# Tuning an antibody against a lactose-specific EIIA protein

The target is the PTS system lactose-specific EIIA component from Staphylococcus aureus.

Target sequence: MNREEVQLLGFEIVAFAGDARSKFLEALTAAQAGDFAKADALIEEGNNCIAEAHRAQTSLLAKEAQGDDIAYSVTMMHGQDHLMTTILLKDLMKHLLEFYKRG

Starting antibody Fv: VH: EVQLVQSGAEVKKPGASVKVSCKASGYTFTANEMHWVRQAPGQGLEWIGYILSYLDLSTYARKFQGRVTMTADTSTSTVYMELSSLRSEDTAVYYCARLGPFTNYFINYWGQGTLVTVSS VL: DVQVTQSPSSLSASVGDRVTITCRSSQSVKITRFIIIFSWYLHKPGKAPQLLIYEVSKRASGVPDRFSGSGSGTDFTLTISSLQPEDFATYYCQQLSAAQDTFGQGTKVEIK

In silico complex, binder last:
């Protein structure tokens, strides 16, 4: 894959990871208001966005495994940073919801 | 050699839950999607969902949302599918499989299937 | 959700016949702009399904060259150029979307 193709894939990952982050933050707002059914639905939507970003990322790994050269792209690195930080937020979501359920 | 070995057949009453296991051996990538697919008698294949073990990430078909839970124990390379509020129409052979779009090495591994019978 | 319509639902054929099975998706098939994920499976009673074709047209390992896949956009075809006795089975197409996978209803290929 050339630089332009890798850069476009990086933009897609940033978009999917950004959507996931927005859903998780909305879920925390719903949980703070005591609406845990809405919070759970928003977490599911965010998890679907992460799944989309992850399938985009692993499509690149599959091309590399087939022997394709993968061009370096700063945009792709930025997409990885967004995806990794959003995955961390995902891992924290159940703990954060538990805090709201105590109150 | 990659193998997927599922737990044995189960008989359940309506309203109960069933938990089917799928143990991978040989070569296991936790980043690979593990899918669950079922076939009811006289019916076609029906996709239930998949799990990515290393992210603890699951995606379910809309029909099963709210009734299915997939979990993994990475220390034993085992994936679980639990289906709750069972009905007679849930009687089927349940397969685990590596069907994800990211297996480009012509690896298509299916478990042997687990018959789940739901009857009064 | 993506819907996949497979046709015919069944067909009768003789050994040596050319067989064509089609699937139509309700939405264009791709995960990313560079990868199209559409597959074909063979399934016999009492056995696990077997992957025949992946990525629209690529044959899985050990699959004879009489099996070929083609298609783009929403329309996909499996062709068996010369049917063999072991090919009498049910065939399924599968579409992967970004977050959902869908099987066609199946095509039973029976001996005439």
């Amino acid at each position: 894959m050339n630089r332009e193709e890798v850069q476009l894939l990086g933009f897609e990952i940033v978009a999917f990871a950004g959507d996931a982050r927005s859903k998780f933050l909305e879920a925390l707002t719903a949980a703070q208001a005591g609406d845990f059914a809405k919070a759970d639905a928003l977490i599911e939507e965010g998890n679907n966005c992460i799944a989309e970003a992850h399938r985009a990322q692993t499509s690149l790994l599959a091309k590399e495994a087939q022997g394709d050269d993968i061009a370096y792209s700063v945009t792709m690195m930025h997409g990885q940073d967004h995806l990794m930080t959003t995955i961390l937020l995902k891992d924290l979501m159940k703990h954060l919801l538990e805090f709201y359920k105590r109150g | 050699e990659v193998q997927l070995v599922q737990s044995g057949a189960e008989v359940k009453k309506p309203g109960a839950s069933v938990k089917v296991s799928c143990k991978a051996s040989g070569y296991t990538f936790t980043a690979n999607e593990m899918h669950w697919v079922r076939q009811a008698p006289g019916q076609g294949l029906e996709w239930i969902g998949y799990i990515l073990s290393y992210l603890d990430l699951s995606t379910y078909a809309r029909k099963f949302q709210g009734r299915v839970t997939m979990t993994a124990d990475t220390s034993t390379s085992t994936v679980y599918m639990e289906l709750s509020s069972l009905r007679s129409e849930d009687t089927a052979v349940y397969y685990c499989a590596r069907l994800g779009p990211f297996t480009n090495y012509f690896i298509n591994y299916w478990g042997q299937g687990t018959l789940v019978t739901v009857s009064s | 959700d993506v819907q996949v319509t497979q046709s015919p639902s069944s067909l009768s054929a003789s050994v040596g016949d050319r067989v064509t099975i089609t699937c139509r998706s309700s939405q264009s098939v791709k995960i990313t702009r560079f990868i199209i994920i559409f597959s074909w499976y063979l399934h016999k009673p009492g056995k696990a399904p077997q992957l025949l074709i992946y990525e629209v047209s690529k044959r899985a390992s050990g699959v004879p060259d009489r099996f070929s896949g083609s298609g783009s956009g929403t329309d996909f075809t499996l062709t068996i150029s010369s049917l063999q006795p072991e090919d009498f089975a049910t065939y399924y197409c599968q579409q992967l979307s970004a977050a959902q996978d869908t099987f066609g209803q199946g095509t039973k290929v029976e001996i005439k």

All structures and binding outcomes here are computed predictions, not measurements.

## Round 1

Does H:Pro101Leu + L:Leu96Ile + L:Ser97Gln weaken or strengthen binding? (H: and L: mark the antibody's heavy and light chains, each numbered sequentially; target residues have no prefix.)

Prediction: Neither; it holds steady. In CDR-H3, H:Leu101 settles against Thr58, Ser59 and Ala62, where proline had no lasting contact. L:Ile96 packs more closely against Arg55, but L:Gln97 loses serine's backbone hydrogen bond to that residue. Gains and losses may cancel, and the starting design remains the parent sequence.

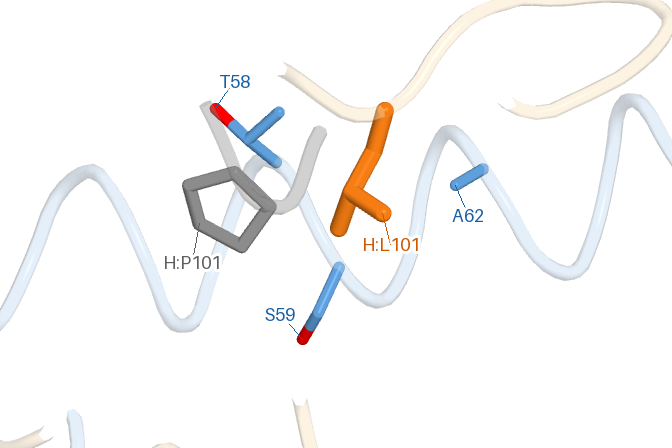
H:Pro101Leu beside Thr58, Ser59 and Ala62, with the old binder overlaid on the new pose (old side chain gray, new orange, target blue). The close-ups each come from a single predicted structure, whose polar contacts are dashed; the discussion ignores those that don't recur across predictions.

## Round 2

How should H:Leu52Ile + H:Phe102Lys + H:Asn104Gly rank against the parent sequence?

Prediction: Level, so it is not kept. H:Ile52 rests on His54 as leucine did. H:Lys102 reaches Ala65 and makes a backbone hydrogen bond with Gln66, while H:Gly104 gives up asparagine's packing against Gln66.

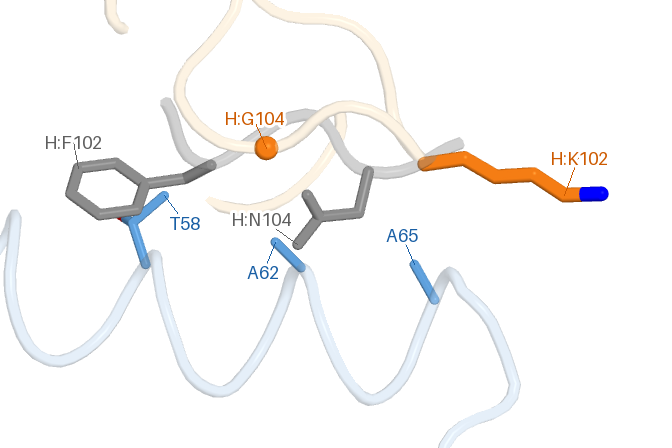
H:Phe102Lys + H:Asn104Gly near Thr58, Ala62 and Ala65, with the old binder overlaid.

## Round 3

What's the binding verdict on H:Phe102Lys + L:Ile36Asp + L:Ala98Gly?

Prediction: Slightly favorable. Where phenylalanine only grazed Ala62, H:Lys102 again engages Ala65 and Gln66. L:Gly98 trades packing against Glu52 for a backbone hydrogen bond to Arg55, which L:Ser97 loses. Neither L:Ile36 nor L:Asp36 holds a target contact. The credit cannot be divided, and all three replacements enter the parent sequence.

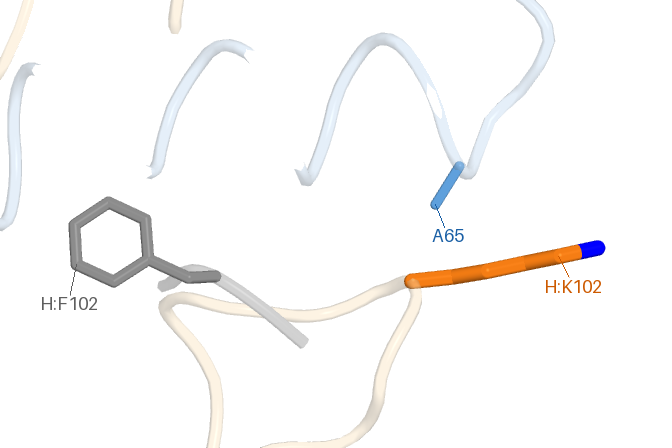
H:Phe102Lys beside Ala65, with the old binder overlaid.

## Round 4

Does H:Tyr105Leu + L:Ile31Leu + L:Thr32Ala weaken or strengthen binding?

Prediction: It strengthens binding greatly, and all three carry forward. In CDR-L1, threonine touched only Leu9, whereas L:Ala32 nestles against Leu8, Leu9 and Glu12 and adds a backbone hydrogen bond to Glu12. A smaller side chain plausibly lets the loop approach this helix. L:Leu31 shifts from Arg55 to Leu9 while keeping Ala56. H:Leu105 gives up tyrosine's hydrogen bonds to the target backbone and lies against Arg55 and Thr58.

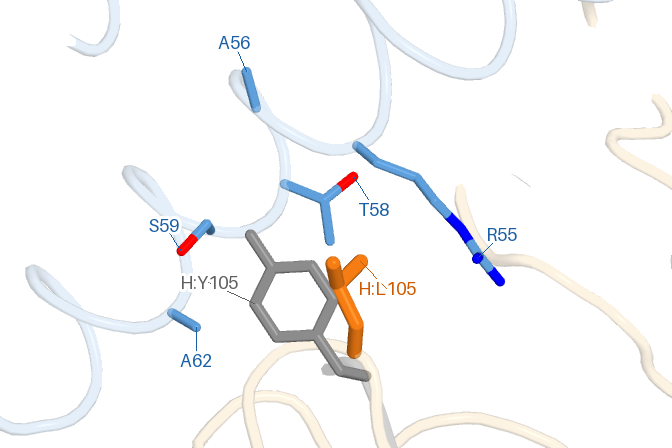
H:Tyr105Leu among Arg55, Thr58 and Ser59.

## Round 5

Where does H:Leu99Thr + H:Lys102Ile + L:Leu96Ile rank against the parent sequence?

Prediction: Below it, so it is dropped. H:Ile102 keeps the backbone bond to Gln66 but loses lysine's packing against Ala65 and Gln66. L:Ile96 loosens from Arg55, and H:Thr99 loses a faint touch on Thr58. Thinner packing may explain the decline.

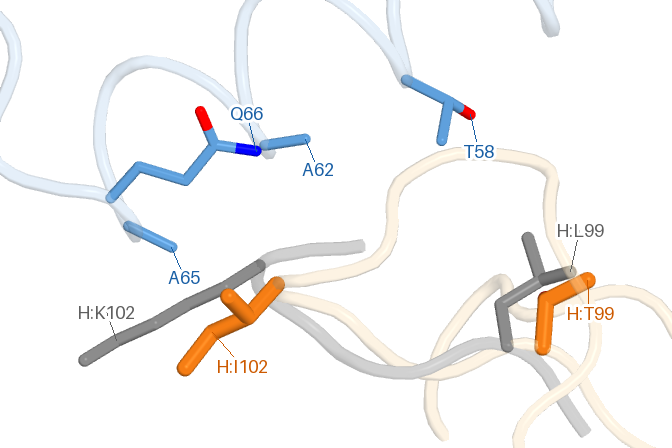
H:Lys102Ile + H:Leu99Thr with Thr58, Ala65 and Gln66.

## Round 6

What's the verdict on H:Asn32Leu + H:Leu99Thr + H:Asn104Gly + L:Gln100Thr?

Prediction: Favorable, with stronger binding, and all four join the parent sequence. The contacts do not explain why. H:Gly104 loses asparagine's hydrogen bond to Ser59, H:Leu32 and H:Thr99 make no stable target contact, and L:Thr100 only brushes Arg55, as glutamine did.

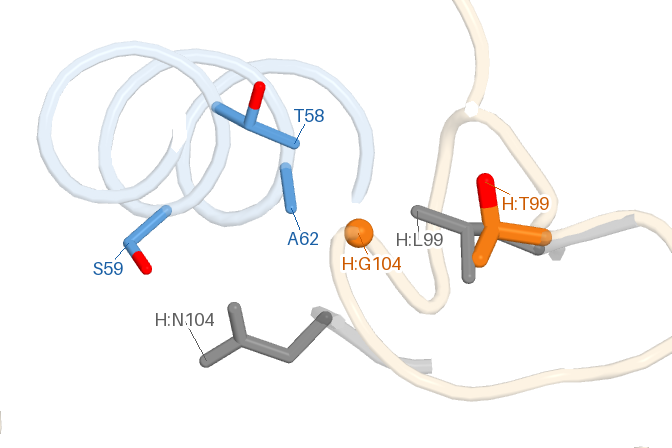
H:Asn104Gly + H:Leu99Thr near Thr58, Ser59 and Ala62.

## Round 7

Does H:Tyr50Trp + H:Pro101Trp + H:Leu105Gln weaken or strengthen binding?

Prediction: Neither, and the parent sequence stays. H:Trp50 keeps an aromatic ring against Arg55 and adds Ala51, H:Trp101 leans on Ala65, and H:Gln105 hydrogen-bonds to the Arg55 backbone. Meanwhile H:Tyr54 lets go of His54, perhaps offsetting these additions.

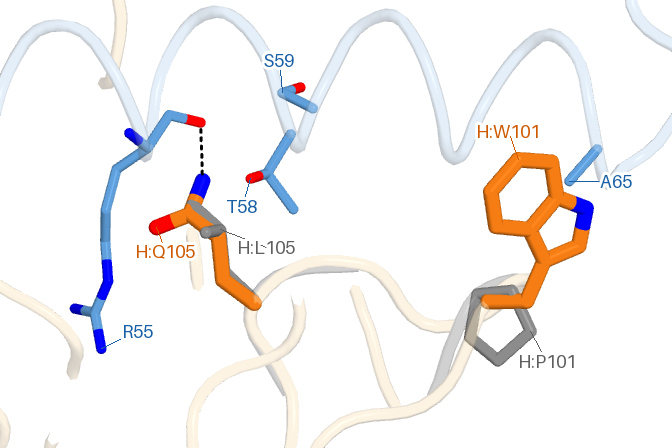
H:Leu105Gln + H:Pro101Trp with Arg55, Thr58 and Ala65.

## Round 8

How should H:Tyr54Ser + L:Ile37Thr + L:Leu96Thr rank against the parent sequence?

Prediction: Level, and nothing is adopted. H:Ser54 loses tyrosine's hydrogen bond and packing with His54, although H:Leu55 moves against that histidine and may compensate. L:Thr96 retains little of leucine's contact with Arg55, and L:Thr37 stays off the target.

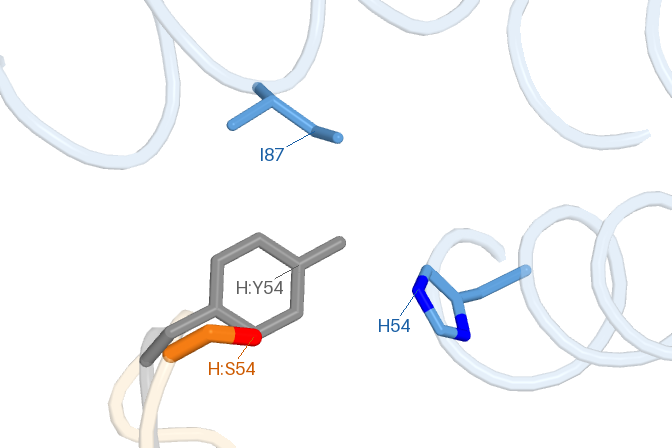
H:Tyr54Ser near His54 and Ile87.

## Round 9

What's the binding verdict on H:Asp56Trp + L:Leu31Met + L:Ala99Gln?

Prediction: No real change, so the parent sequence stands. L:Gln99 turns glancing contacts into hydrogen bonds with Asn48 and Glu52, and L:Met31 extends to Arg55. However, L:Leu96 and L:Gly98 lose their holds on Arg55. H:Trp56, like aspartate, only skims Lys90.

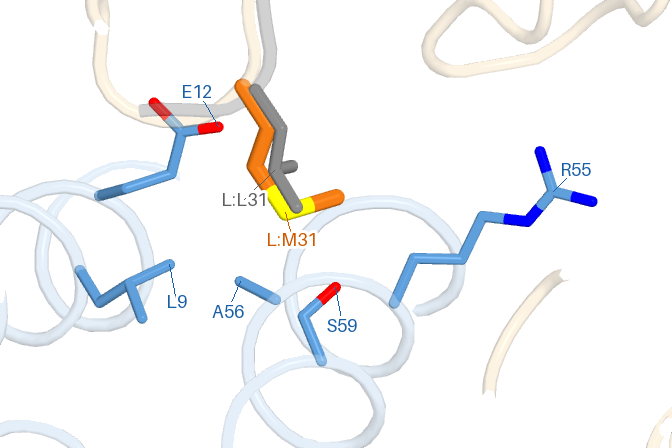
L:Leu31Met among Leu9, Arg55 and Ala56.

## Round 10

Does L:Ala32Leu + L:Ile35Tyr + L:Leu96Trp weaken or strengthen binding?

Prediction: It weakens binding and is set aside. L:Leu32 keeps alanine's packing partners but loses the backbone bond to Glu12, while L:Leu31 and L:Phe34 slip off Leu9. The added bulk may wedge the loop outward, outweighing new contacts from L:Tyr35 to Ser59 and Lys63. L:Trp96 still covers Arg55.

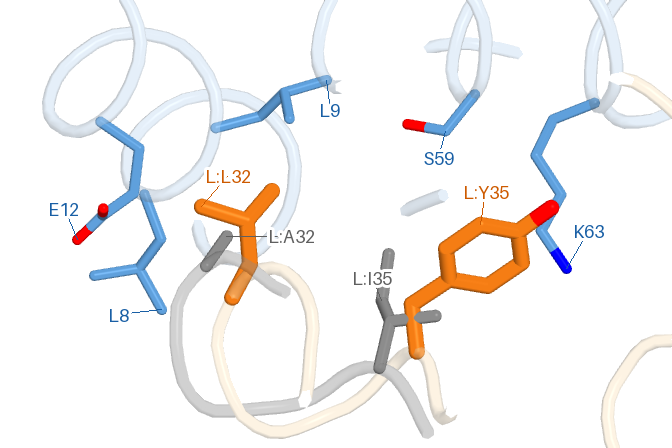
L:Ala32Leu + L:Ile35Tyr with Leu8, Leu9, Glu12, Ser59 and Lys63.

## Round 11

Where does H:Tyr50Glu + H:Leu105Gln + L:Leu31Met rank against the parent sequence?

Prediction: Far below, and it is discarded. H:Glu50 swaps aromatic packing against Arg55 for a salt bridge, but H:Glu33 loses its own bridge there. H:Gln105 adds hydrogen bonds and L:Met31 reaches Arg55. Both appeared in level rounds, so suspicion falls on the glutamate, which may crowd negative charge around an arginine already paired with H:Glu33 and L:Asp101.

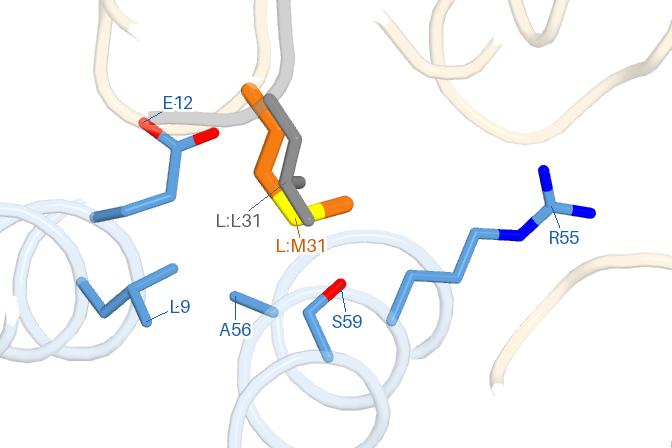
L:Leu31Met beside Leu9, Arg55 and Ala56.

## Round 12

What's the verdict on H:Glu33Tyr + L:Glu55Tyr + L:Leu96Tyr + L:Asp101Glu?

Prediction: Indifferent, leaving the parent sequence unchanged. H:Tyr33 exchanges the Arg55 salt bridge for contacts with His54 and Thr58, and L:Tyr55 replaces a bridge to Lys63 with packing. Arg55 nevertheless seems well served, since L:Glu101 preserves a salt bridge and L:Tyr96 adds a hydrogen bond.

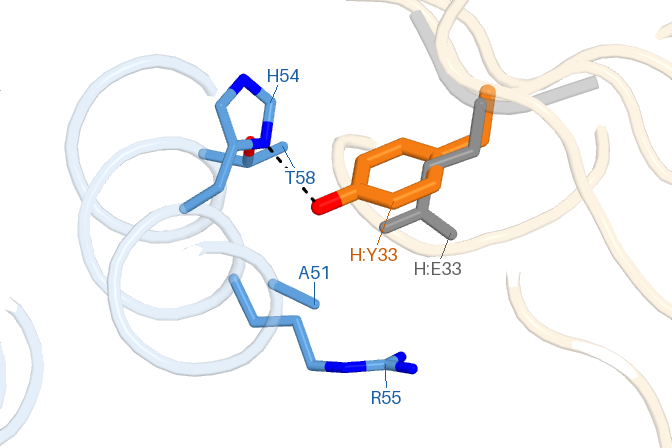
H:Glu33Tyr with His54, Arg55 and Thr58.

## Round 13

Does H:Leu52Ile + H:Tyr54Thr + L:Asp101Pro weaken or strengthen binding?

Prediction: It weakens binding and is not kept. Uncharged L:Pro101 cannot form aspartate's salt bridge to Arg55, and H:Glu33 and H:Tyr50 lose their grip there too. H:Thr54 leaves His54, while H:Ile52 stays against it. Since round 8 tolerated losing H:Tyr54, disruption around Arg55 is the likelier cause.

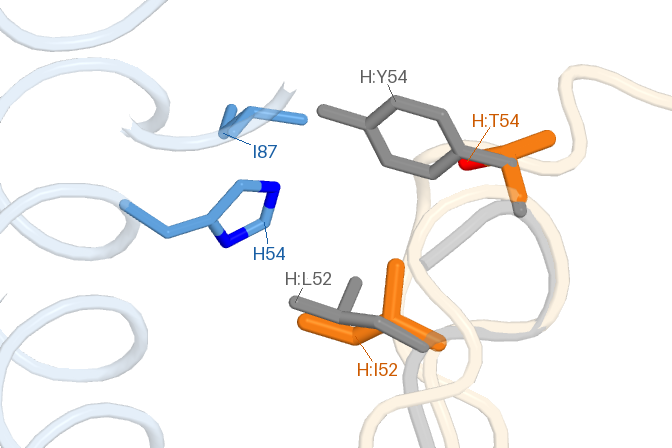
H:Leu52Ile + H:Tyr54Thr near His54 and Ile87.

## Round 14

How should H:Tyr50Asn + H:Leu55Tyr + L:Ala32Gln rank against the parent sequence?

Prediction: Slightly below, so it is passed over. The shorter H:Asn50 scarcely reaches Arg55. H:Tyr55 gains His54 as H:Tyr54 loses it. L:Gln32 hydrogen-bonds to Glu12 in place of alanine's backbone bond, possibly softening the cost of its size.

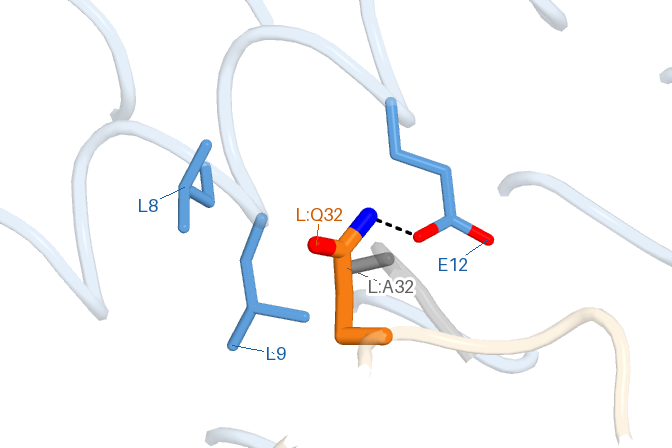
L:Ala32Gln beside Leu8, Leu9 and Glu12.

## Round 15

What's the binding verdict on H:Tyr54Thr + H:Pro101Leu + H:Lys102Arg + L:Asp101Pro?

Prediction: Unfavorable, with weaker binding, and the parent sequence stays. L:Pro101 again removes a salt bridge to Arg55, and H:Thr54 again leaves His54. H:Leu101 packs against Ala65 and H:Arg102 adds a hydrogen bond to its backbone, but these CDR-H3 gains apparently cannot compensate.

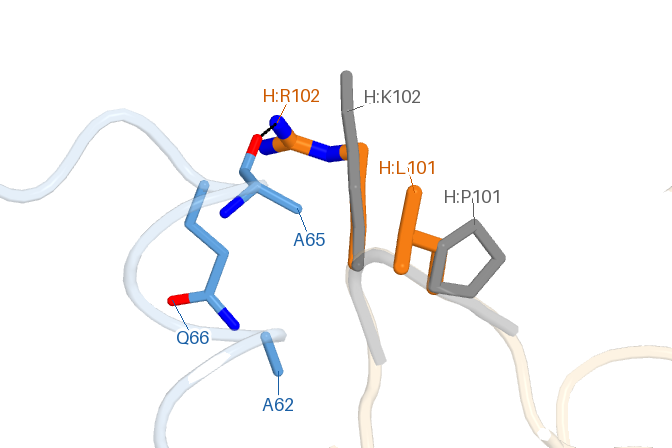
H:Lys102Arg + H:Pro101Leu with Ala62, Ala65 and Gln66.

## Round 16

Does H:Leu52Ile + H:Asn108Ala + L:Leu31Phe + L:Ala32Gly weaken or strengthen binding?

Prediction: Neither, so nothing carries forward. L:Gly32 loses alanine's packing but keeps the backbone bond to Glu12, suggesting that close approach matters more than the methyl group. L:Phe31 trades Leu9 for Glu12 and Arg55. H:Ile52 preserves the His54 contact, and H:Ala108 remains off the interface.

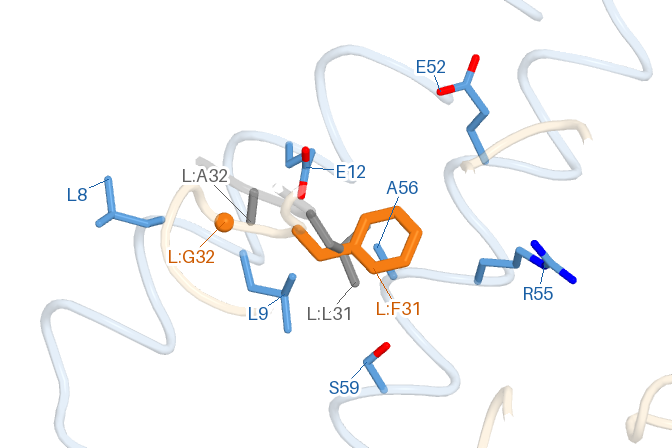
L:Leu31Phe + L:Ala32Gly among Leu9, Glu12, Arg55 and Ala56.

## Round 17

Where does H:Leu55Tyr + H:Lys102His + L:Lys58Gln rank against the parent sequence?

Prediction: Below it, and it is dropped. H:Tyr55 reaches Gln57 and Met84, but H:Tyr54 again loses His54. L:Gln58 removes a like charge near Lys63, along with a hydrogen bond to Gln66. H:His102 keeps lysine's partners and adds a bond to the Ala65 backbone. These mixed changes reveal no single cause.

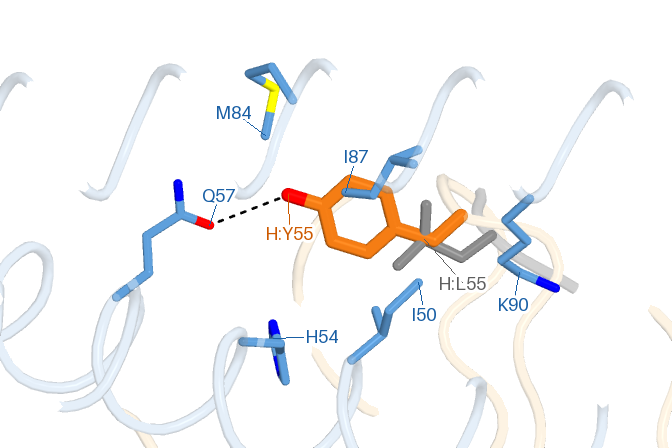
H:Leu55Tyr among His54, Gln57, Met84 and Ile87.

## Round 18

What's the verdict on H:Tyr54Ile + H:Gly100Asp + L:Ala32Ile?

Prediction: Unfavorable, so the parent sequence stands. L:Ile32 loses alanine's snug packing and backbone bond to Glu12, and L:Leu31 comes off Leu9 and Ala56. Branching close to the backbone probably fits poorly here. H:Ile54 loses His54, and H:Asp100 finds no target partner.

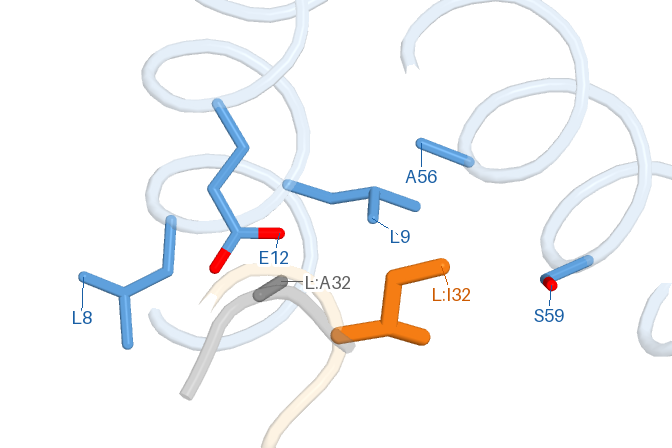
L:Ala32Ile near Leu8, Leu9, Glu12 and Ala56.

## Round 19

Does H:Leu105Phe + L:Leu31His + L:Ala32Thr weaken or strengthen binding?

Prediction: It weakens binding and is not adopted. H:Phe105 adds Ser59 to leucine's contacts, but much of CDR-L1 disengages. L:His31 loses Leu9 and Ala56, L:Thr32 merely grazes Glu12, and L:Phe34 leaves Met1 and Glu5. A more polar residue beside a branched one seems ill suited to this tight, largely hydrophobic patch.

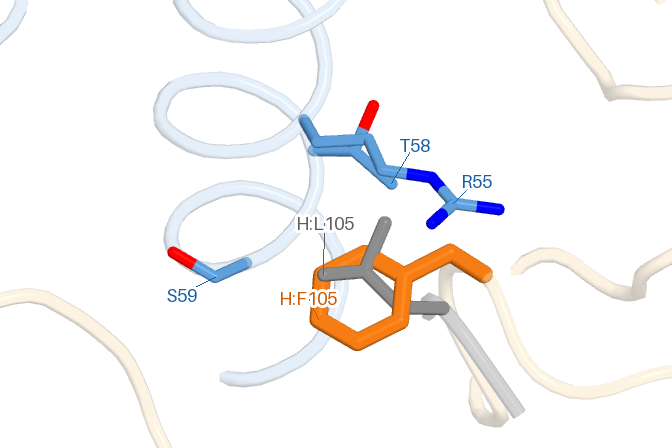
H:Leu105Phe beside Arg55, Thr58 and Ser59.

## What this target wants

The best design comes from round 6 and combines the replacements of rounds 3, 4 and 6. It is predicted to bind far better than the start, with a confidently modelled interface.

Final sequence: VH: EVQLVQSGAEVKKPGASVKVSCKASGYTFTALEMHWVRQAPGQGLEWIGYILSYLDLSTYARKFQGRVTMTADTSTSTVYMELSSLRSEDTAVYYCARTGPKTGLFINYWGQGTLVTVSS VL: DVQVTQSPSSLSASVGDRVTITCRSSQSVKLARFIDIFSWYLHKPGKAPQLLIYEVSKRASGVPDRFSGSGSGTDFTLTISSLQPEDFATYYCQQLSGATDTFGQGTKVEIK

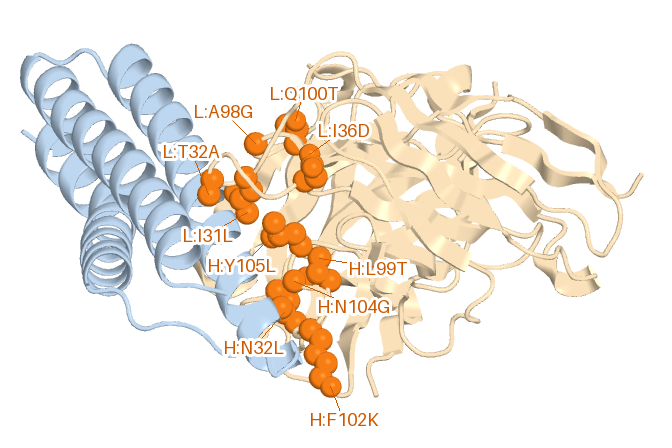
The final complex, with the target pale blue, the binder pale orange and side chains that differ from the start as orange spheres.

Because replacements always came in groups, preferences at single positions are inferences. Around Arg55, the predictions favor a balance of charge and packing: salt bridges from L:Asp101 and H:Glu33, an aromatic ring like H:Tyr50, nonpolar contact from H:Leu105 and L:Leu96, and a backbone bond from L:Gly98. Glutamate appears able to stand in for L:Asp101. Proline there, or another acid in place of H:Tyr50, is best avoided.

Against Leu8, Leu9 and Glu12, they favor a tiny residue flanked by hydrophobic ones, as L:Ala32 is by L:Leu31 and L:Phe34. Glycine appears tolerated, but every variant that enlarges this alanine is predicted to bind more weakly.

At the edges, they favor H:Lys102 against Ala65 and Gln66, and CDR-H2 leucines on the target's helices: H:Leu52 at His54, H:Leu55 at Ile87 and H:Leu57 around Ile50. H:Tyr54 looks more negotiable, while both variants with tyrosine in place of H:Leu55 fare worse. Extra hydrogen bonds or bulk bring little predicted benefit when they displace contacts already in place.